Biochemist: The target is the regulatory protein GemA from Bacillales, possibly just one domain of it: MTVVKKIWAIARDIGMEREDIYSVLLRETGKDSMRKCSQKELERVLLSLRAVQGHRDARSNKATKKQLWKIEQLEQQLNWQSEPQRLQGFLKKYYKVERVEWLTSKQAWRLIESLKKLLEKENSNG

The starting design is a 63-residue minibinder: SEELMTDDDKIFFKYMLLSTLESFPVSDEDKKEIQEFLDDPDATVKEAREFMEYLDEKYYDNQ

Here is the predicted structure of the unmutated complex.
């Protein structure tokens, strides 16, 4: 499949109109036509659209309410409510999110498992 | 410009990696890589993020 065909396929998948695609093209390449673009320029447009597509897919996989509740319970059991910057710093640094609610389900799962292990160790050091 | 992991970061990441070992049938090669990562005093935040993404793609996403 050509790069141009891939661009239009992704545009269709994410619901971009023709005007939106030409705005992206102008922003990324300075040109108003794909026919004027080099292969490298078209690949740059493709990467931009794949980034938008990836953002949409990440939102559809958000942490569940049950996961968010569990994270809150684990923070409470760890007594981290007095040190909120501890978790927030980790989220910002490693997941690039400011709030727990913005985690994906996979990220939330990993965080929950990490906190369970940490709690287990703190209880055994008791 | 490469940010090193803090001691708190390493503790979080250690337990994340241990949970991976318990949750998935991790290959012997990857077990060695995990141990080497945990022993690396110069591991950066970027390296930790990339290693986490590698393990997620190989084991979590392919269930």
């Amino acid at each position: 499949m050509t790069v141009v065909k891939k661009i239009w396929a992704i545009a269709r998948d994410i619901g971009m109109e023709r005007e939106d695609i030409y705005s992206v093209l102008l922003r990324e390449t300075g040109k108003d036509s794909m026919r004027k673009c080099s292969q490298k320029e078209l690949e740059r447009v493709l990467l931009s659209l794949r980034a938008v597509q990836g953002h949409r897919d990440a939102r559809s996989n958000k942490a569940t309410k049950k996961q968010l509740w569990k994270i809150e319970q684990l923070e409470q059991q760890l007594n981290w409510q007095s040190e909120p910057q501890r978790l927030q710093g980790f989220l910002k640094k490693y997941y690039k999110v400011e709030r727990v609610e913005w985690l994906t389900s996979k990220q939330a799962w990993r965080l929950i498992e990490s906190l369970k292990k940490l709690l287990e160790k703190e209880n055994s050091n008791g | 410009s490469e940010e090193l992991m803090t001691d708190d970061d390493k503790i979080f990441f250690k337990y994340m990696l241990l949970s991976t070992l318990e949750s998935f049938p991790v290959s012997d090669e990857d077990k060695k890589e995990i141990q080497e990562f945990l022993d690396d005093p110069d591991a950066t935040v970027k390296e930790a993020r990339e290693f986490m993404e590698y393990l997620d793609e190989k084991y979590y996403d392919n269930q």

What does the site look like?

Structural biologist: It is mostly helical. GemA presents aromatic W80, F90, Y94, Y95 and W109 among basic residues such as K93, K96, R110 and K117, with E113 and S114 nearby. Every structure and effect here is computed, not measured.

Biochemist: Trial 1 is S23Y, in the binder's first helix. What does that serine touch?

Structural biologist: The starting design has no reliable placement on GemA, so its contacts are unknown. Predicted binding stays about the same. The variant cannot be placed either, and the start remains the reference, meaning the best design so far.

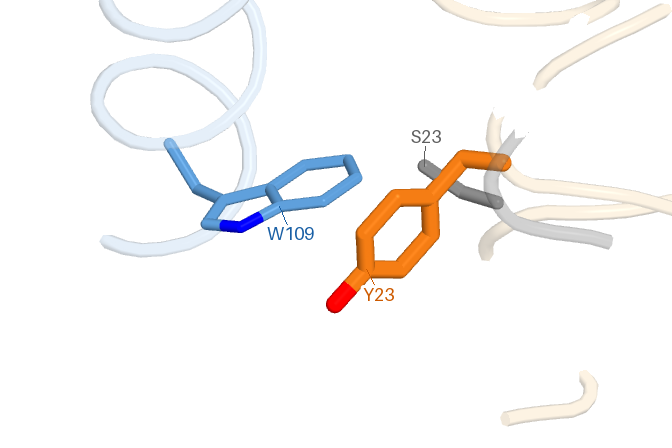
Binder substitution S23Y with target W109, showing the old side chain in gray, the new in orange and the target in blue. Throughout, dashed lines are the polar contacts of just the one model drawn; the text follows the consensus of the predictions, so the two can differ.

Biochemist: And S19H, one turn earlier?

Structural biologist: This serine's partners are also unknown. Histidine leaves predicted binding essentially unchanged and the pose unresolved, so it is not kept.

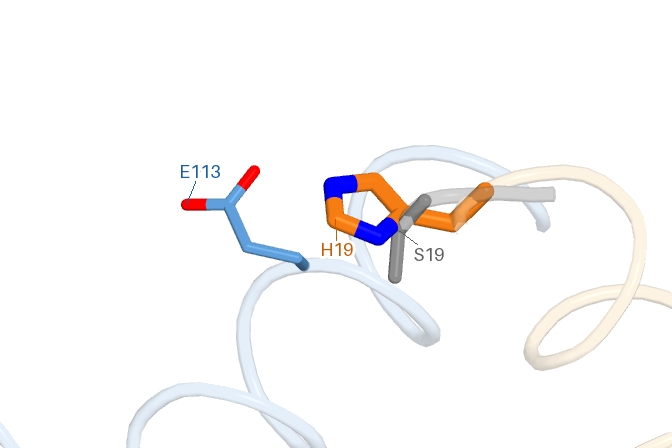
Binder substitution S19H with target E113.

Biochemist: What about F12L, in the same helix?

Structural biologist: The phenylalanine has no assignable contacts. Leucine is predicted to improve binding, and this becomes the reference. The binder now adopts a definite pose, with its L12 against target F90. A smaller, more flexible hydrophobic side chain may fit better beside that ring.

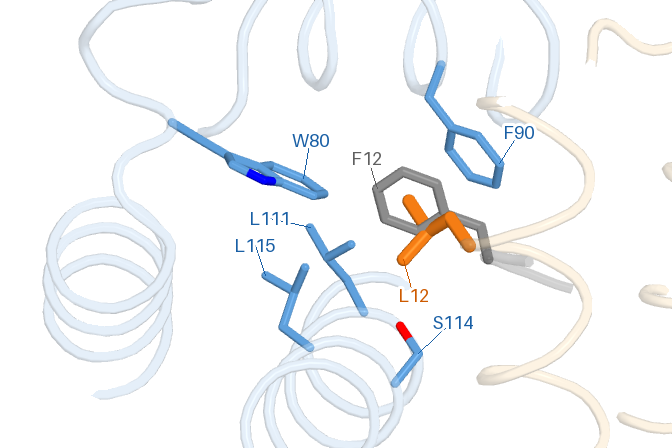
Binder substitution F12L with target W80, F90, L111, S114 and L115.

Biochemist: Trial 4 moves to the binder's third helix. What does R49H do?

Structural biologist: The arginine hydrogen-bonds to the backbone of target K93 and lies against Y94 and K96, despite sharing the latter's charge. Histidine is predicted to impair binding severely. No dependable pose remains, perhaps because the short ring lacks arginine's reach.

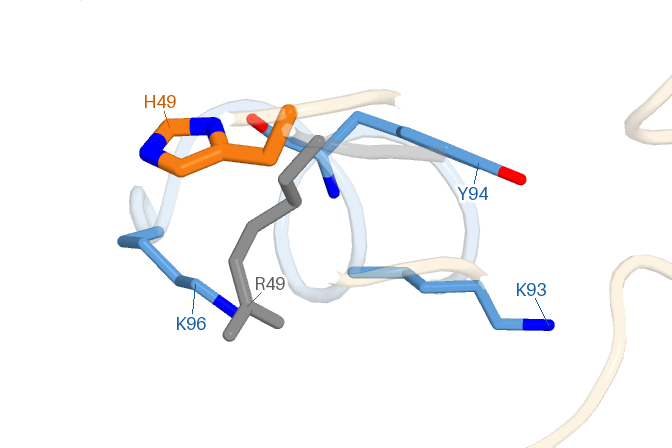
Binder substitution R49H with target K93, Y94 and K96.

Biochemist: And D56G, farther along that helix?

Structural biologist: The aspartate touches target K106 and R110, forming a salt bridge with R110. The prediction is that glycine impairs binding, and the placement becomes uncertain. Losing the charge pair or loosening the helix could be responsible, at least in this sequence.

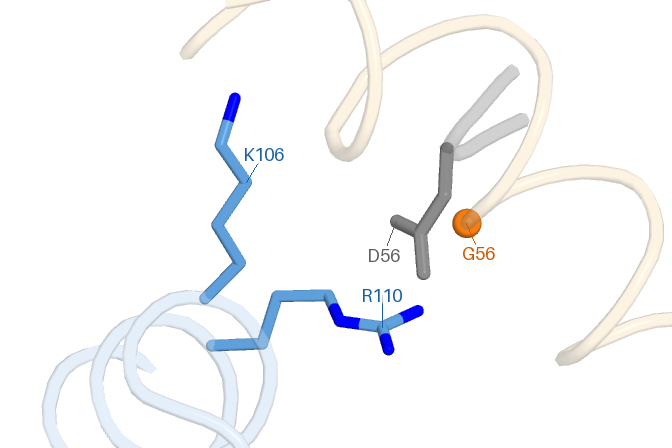
Binder substitution D56G with target K106 and R110.

Biochemist: Trial 6 combines F13L+M52G. What do those positions touch?

Structural biologist: Binder F13, in the first helix, grazes target F90, while M52, in the third, rests on target R110. Together the substitutions are predicted to impair binding, leaving no clear pose. Removing methionine's packing is a plausible cause, but neither change is tested alone.

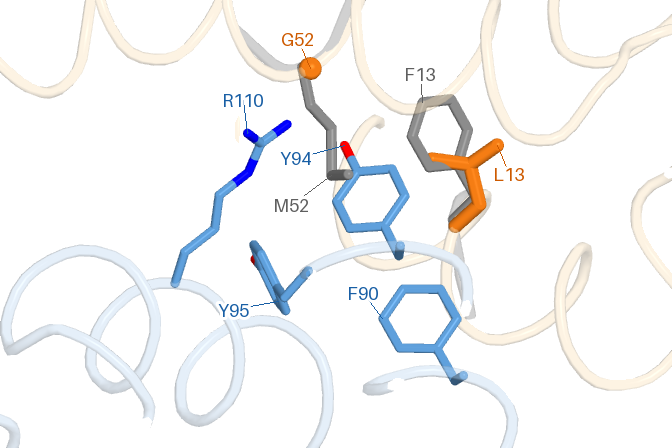
Binder substitutions F13L+M52G with target F90, Y94, Y95 and R110.

Biochemist: How does A48M fare?

Structural biologist: This third-helix alanine sits against target Y94. Methionine is expected to impair binding, and the binder loses its defined position. There may be room for only a small side chain there.

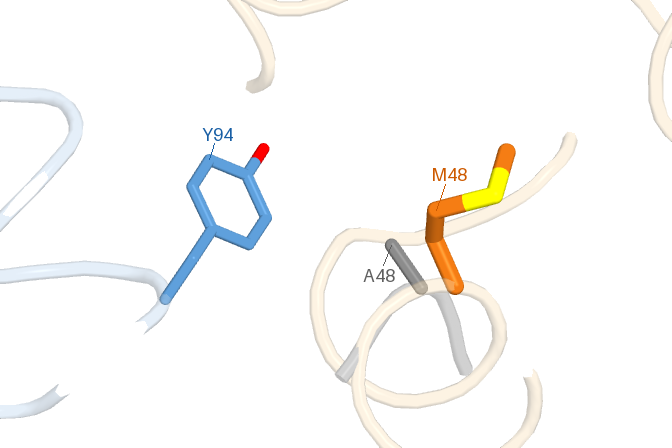
Binder substitution A48M with target Y94.

Biochemist: Back in the first helix, what about D9L?

Structural biologist: The aspartate forms a salt bridge with target K93, and both touches and hydrogen-bonds to Y94. Leucine is predicted to impair binding greatly. The pose is no longer trustworthy, probably because a hydrocarbon side chain can supply neither polar interaction.

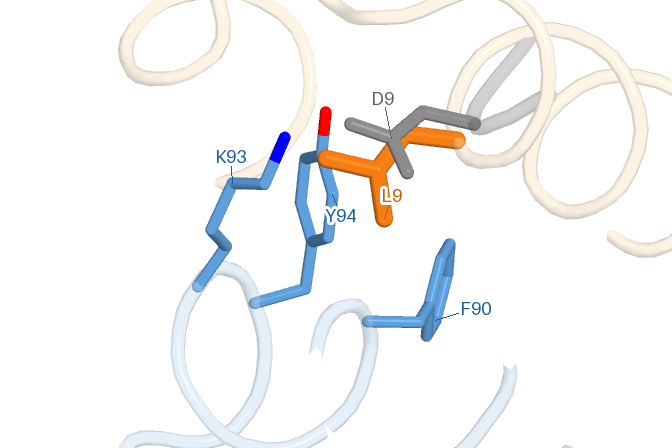
Binder substitution D9L, laid onto the reference pose, with target F90, K93 and Y94.

Biochemist: Trial 9 is R49K. What happens with lysine?

Structural biologist: The reference still carries only F12L, with its arginine contacting target Y94, K96 and the K93 backbone. Predicted binding is about level, so arginine stays. Lysine keeps the Y94 packing and remains near K96 but lacks the backbone hydrogen bond, suggesting that this bond is dispensable.

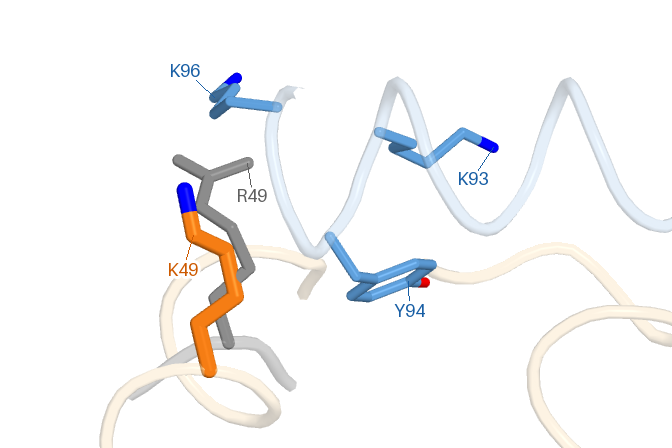
Binder substitution R49K with target K93, Y94 and K96.

Biochemist: And R49W?

Structural biologist: It replaces the same arginine beside target K93, Y94 and K96. Tryptophan is predicted to impair binding sharply, with no settled pose. Since both rings fare badly and lysine is tolerated, the position seems to favor a long, flexible, positively charged side chain.

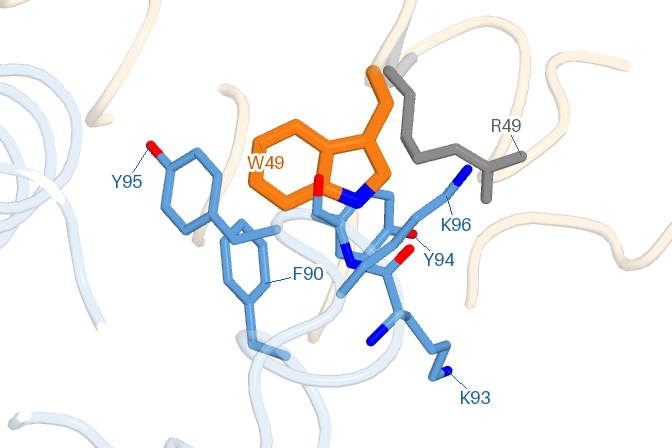
Binder substitution R49W, laid onto the reference pose, with target F90, K93, Y94, Y95 and K96.

Biochemist: What does F13S do?

Structural biologist: The phenylalanine makes only glancing contact with target F90. According to the prediction, serine impairs binding, and the binder cannot be placed reliably. So slight a contact hardly explains that, though a small polar residue might weaken the binder's own packing.

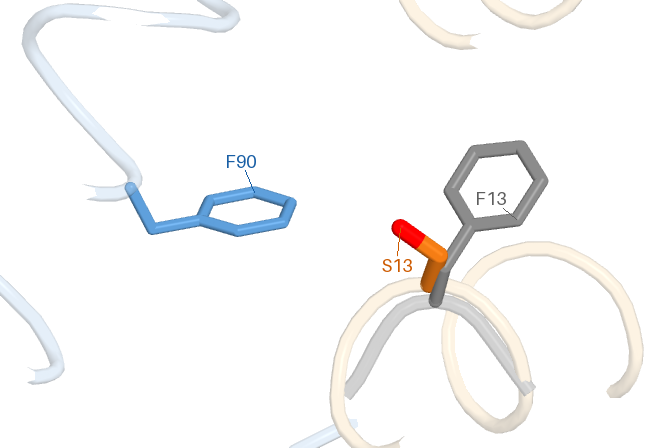
Binder substitution F13S with target F90.

Biochemist: Trial 12 is S23H. Where does that serine sit now?

Structural biologist: Against target W109. Histidine is predicted to improve binding and joins F12L in the reference. It keeps the W109 contact and adds a hydrogen bond to target E113, while a backbone hydrogen bond appears between binder L12 and target S114.

A ring that both packs and hydrogen-bonds plausibly suits this spot. Tyrosine makes no difference in trial 1, but that design lacks F12L, so the two rings are not directly compared.

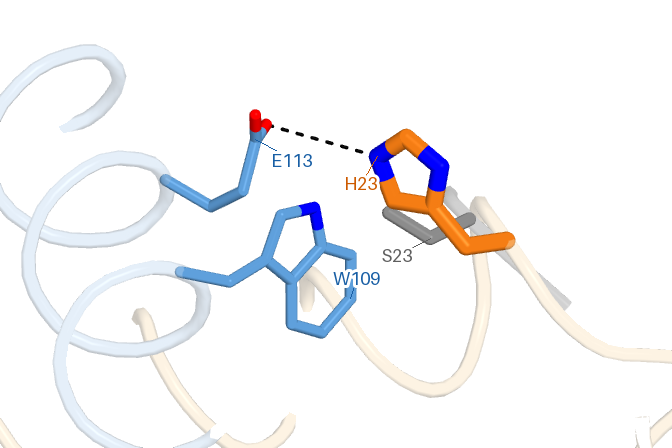
Binder substitution S23H with target W109 and E113.

Biochemist: What about F13V?

Structural biologist: The phenylalanine still only brushes target F90. With valine, binding is predicted to improve, and the substitution is carried forward. Binder V13 packs against target F90 and Y94, and binder M52 gains contact with Y94. A compact side chain may let the surfaces settle closer while keeping the hydrophobic character that serine lacks.

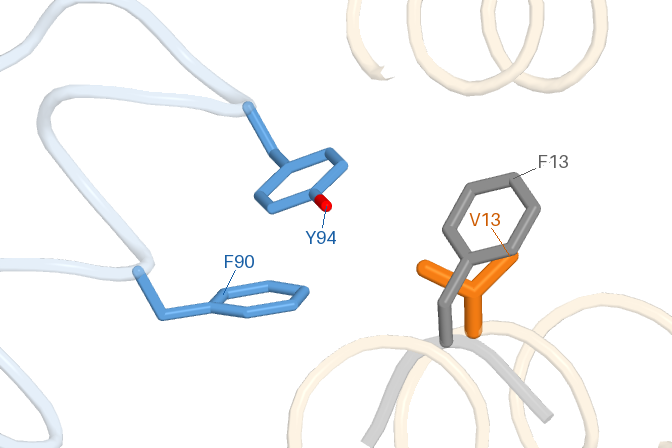
Binder substitution F13V with target F90 and Y94.

Biochemist: Trial 14 is M16T+S19P, both in the first helix. What changes?

Structural biologist: Binder M16 touches target F90, Y95, R110, L111 and S114, with a backbone hydrogen bond to R110. Binder S19 lies against target E113. The pair is predicted to impair binding heavily.

Threonine keeps the R110 contacts and hydrogen-bonds to S114 but gives up the other packing, and proline still meets E113. Contacts shift elsewhere too, with binder L12 losing its bond to target S114 and binder Y15 gaining one. Proline may distort the helix, although its effect is not isolated.

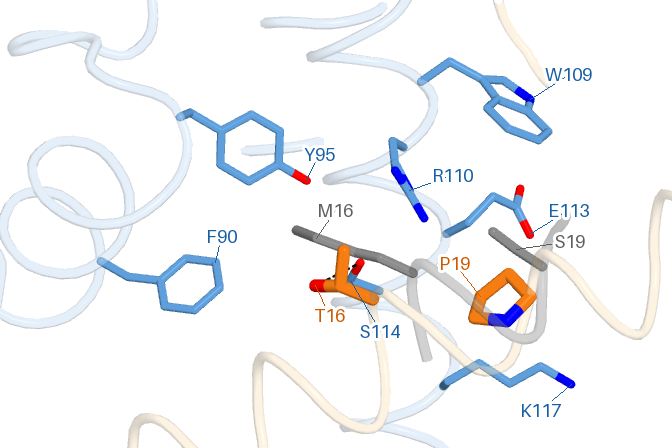
Binder substitutions M16T+S19P with target F90, Y95, W109, R110, E113, S114 and K117.

Biochemist: And L12V?

Structural biologist: In the reference, this leucine nestles against target W80 and F90 and has the backbone hydrogen bond to S114. Valine is expected to impair binding markedly, and no convincing pose survives. It is probably too short for a pocket where phenylalanine seems too bulky.

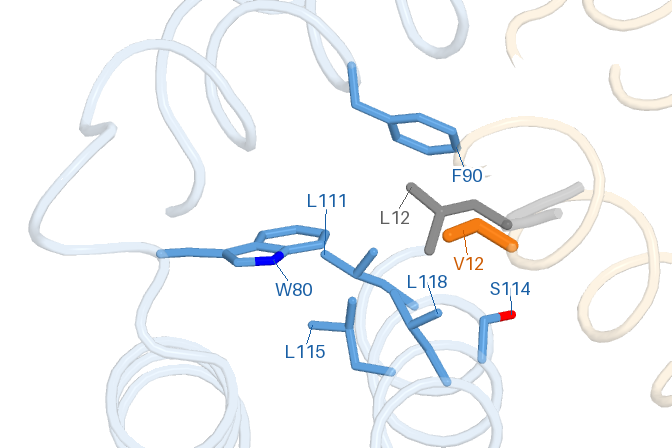
Binder substitution L12V with target W80, F90, L111, S114, L115 and L118.

Biochemist: Trial 16 is M16T+D56G. How does that pair fare?

Structural biologist: Binder M16 again spans target F90, Y95, R110, L111 and S114, while binder D56 touches target K106 and forms its salt bridge with R110. The combination is predicted to improve binding and becomes the reference.

Binder T16 rests on target R110 and hydrogen-bonds to S114, whereas G56 scarcely reaches R110. Elsewhere, binder D8 gains a salt bridge with target R86, and binder I11 meets target L118. Binder D9 loses contact with target F90, and the L12 hydrogen bond and Y15 packing to target S114 disappear.

A small repositioning of the binder may outweigh those losses. Neither substitution can take the credit, since M16T is never tested alone and D56G alone is predicted to impair binding in an earlier reference.

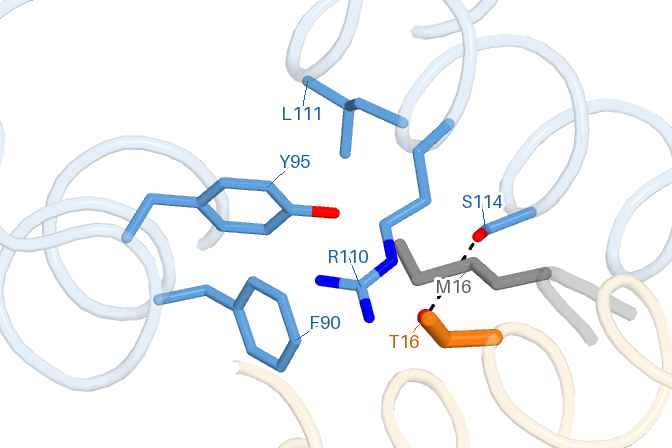
Binder substitution M16T with target F90, Y95, R110, L111 and S114.

Biochemist: Which design is best overall?

Structural biologist: The one carrying F12L+F13V+M16T+S23H+D56G, which is predicted to bind far better than the start and has a confidently modelled interface. Its sequence is: SEELMTDDDKILVKYTLLSTLEHFPVSDEDKKEIQEFLDDPDATVKEAREFMEYLGEKYYDNQ

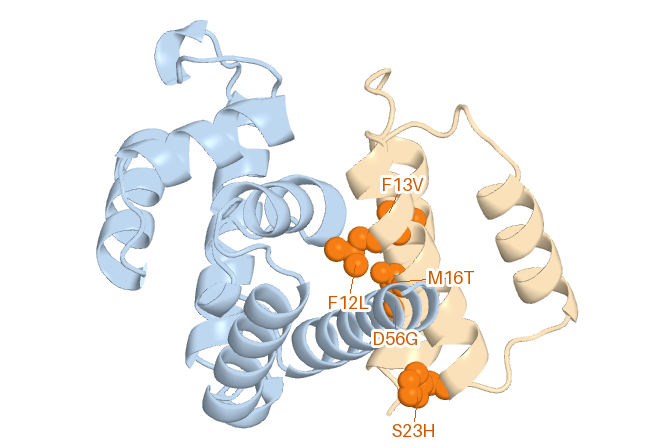
The final complex, with GemA in pale blue, the binder in pale orange and side chains that differ from the start as orange spheres.

Biochemist: So what does this target want from a binder?

Structural biologist: The predictions favor closely fitted hydrophobic residues from the binder's first and third helices. Leucine at 12 sits among target W80, F90 and L115, valine at 13 meets F90 and Y94, and alanine at 48 fits against Y94. Methionine at 52 covers target F90, Y94, Y95 and R110.

Around that core, they favor aspartate at 9 for target K93 and Y94, histidine at 23 for target E113, and arginine or lysine at 49. Binder E3, D8, E22 and E53 form modelled salt bridges with the target's basic residues, though none is tested by substitution. Threonine at 16 and glycine at 56 are supported only together.

The predictions argue against phenylalanine or valine at 12, serine at 13, leucine at 9, a bulky residue at 48 and rings at 49. Proline at 19 and glycine at 52 also look unfavorable, although that evidence comes only from paired substitutions.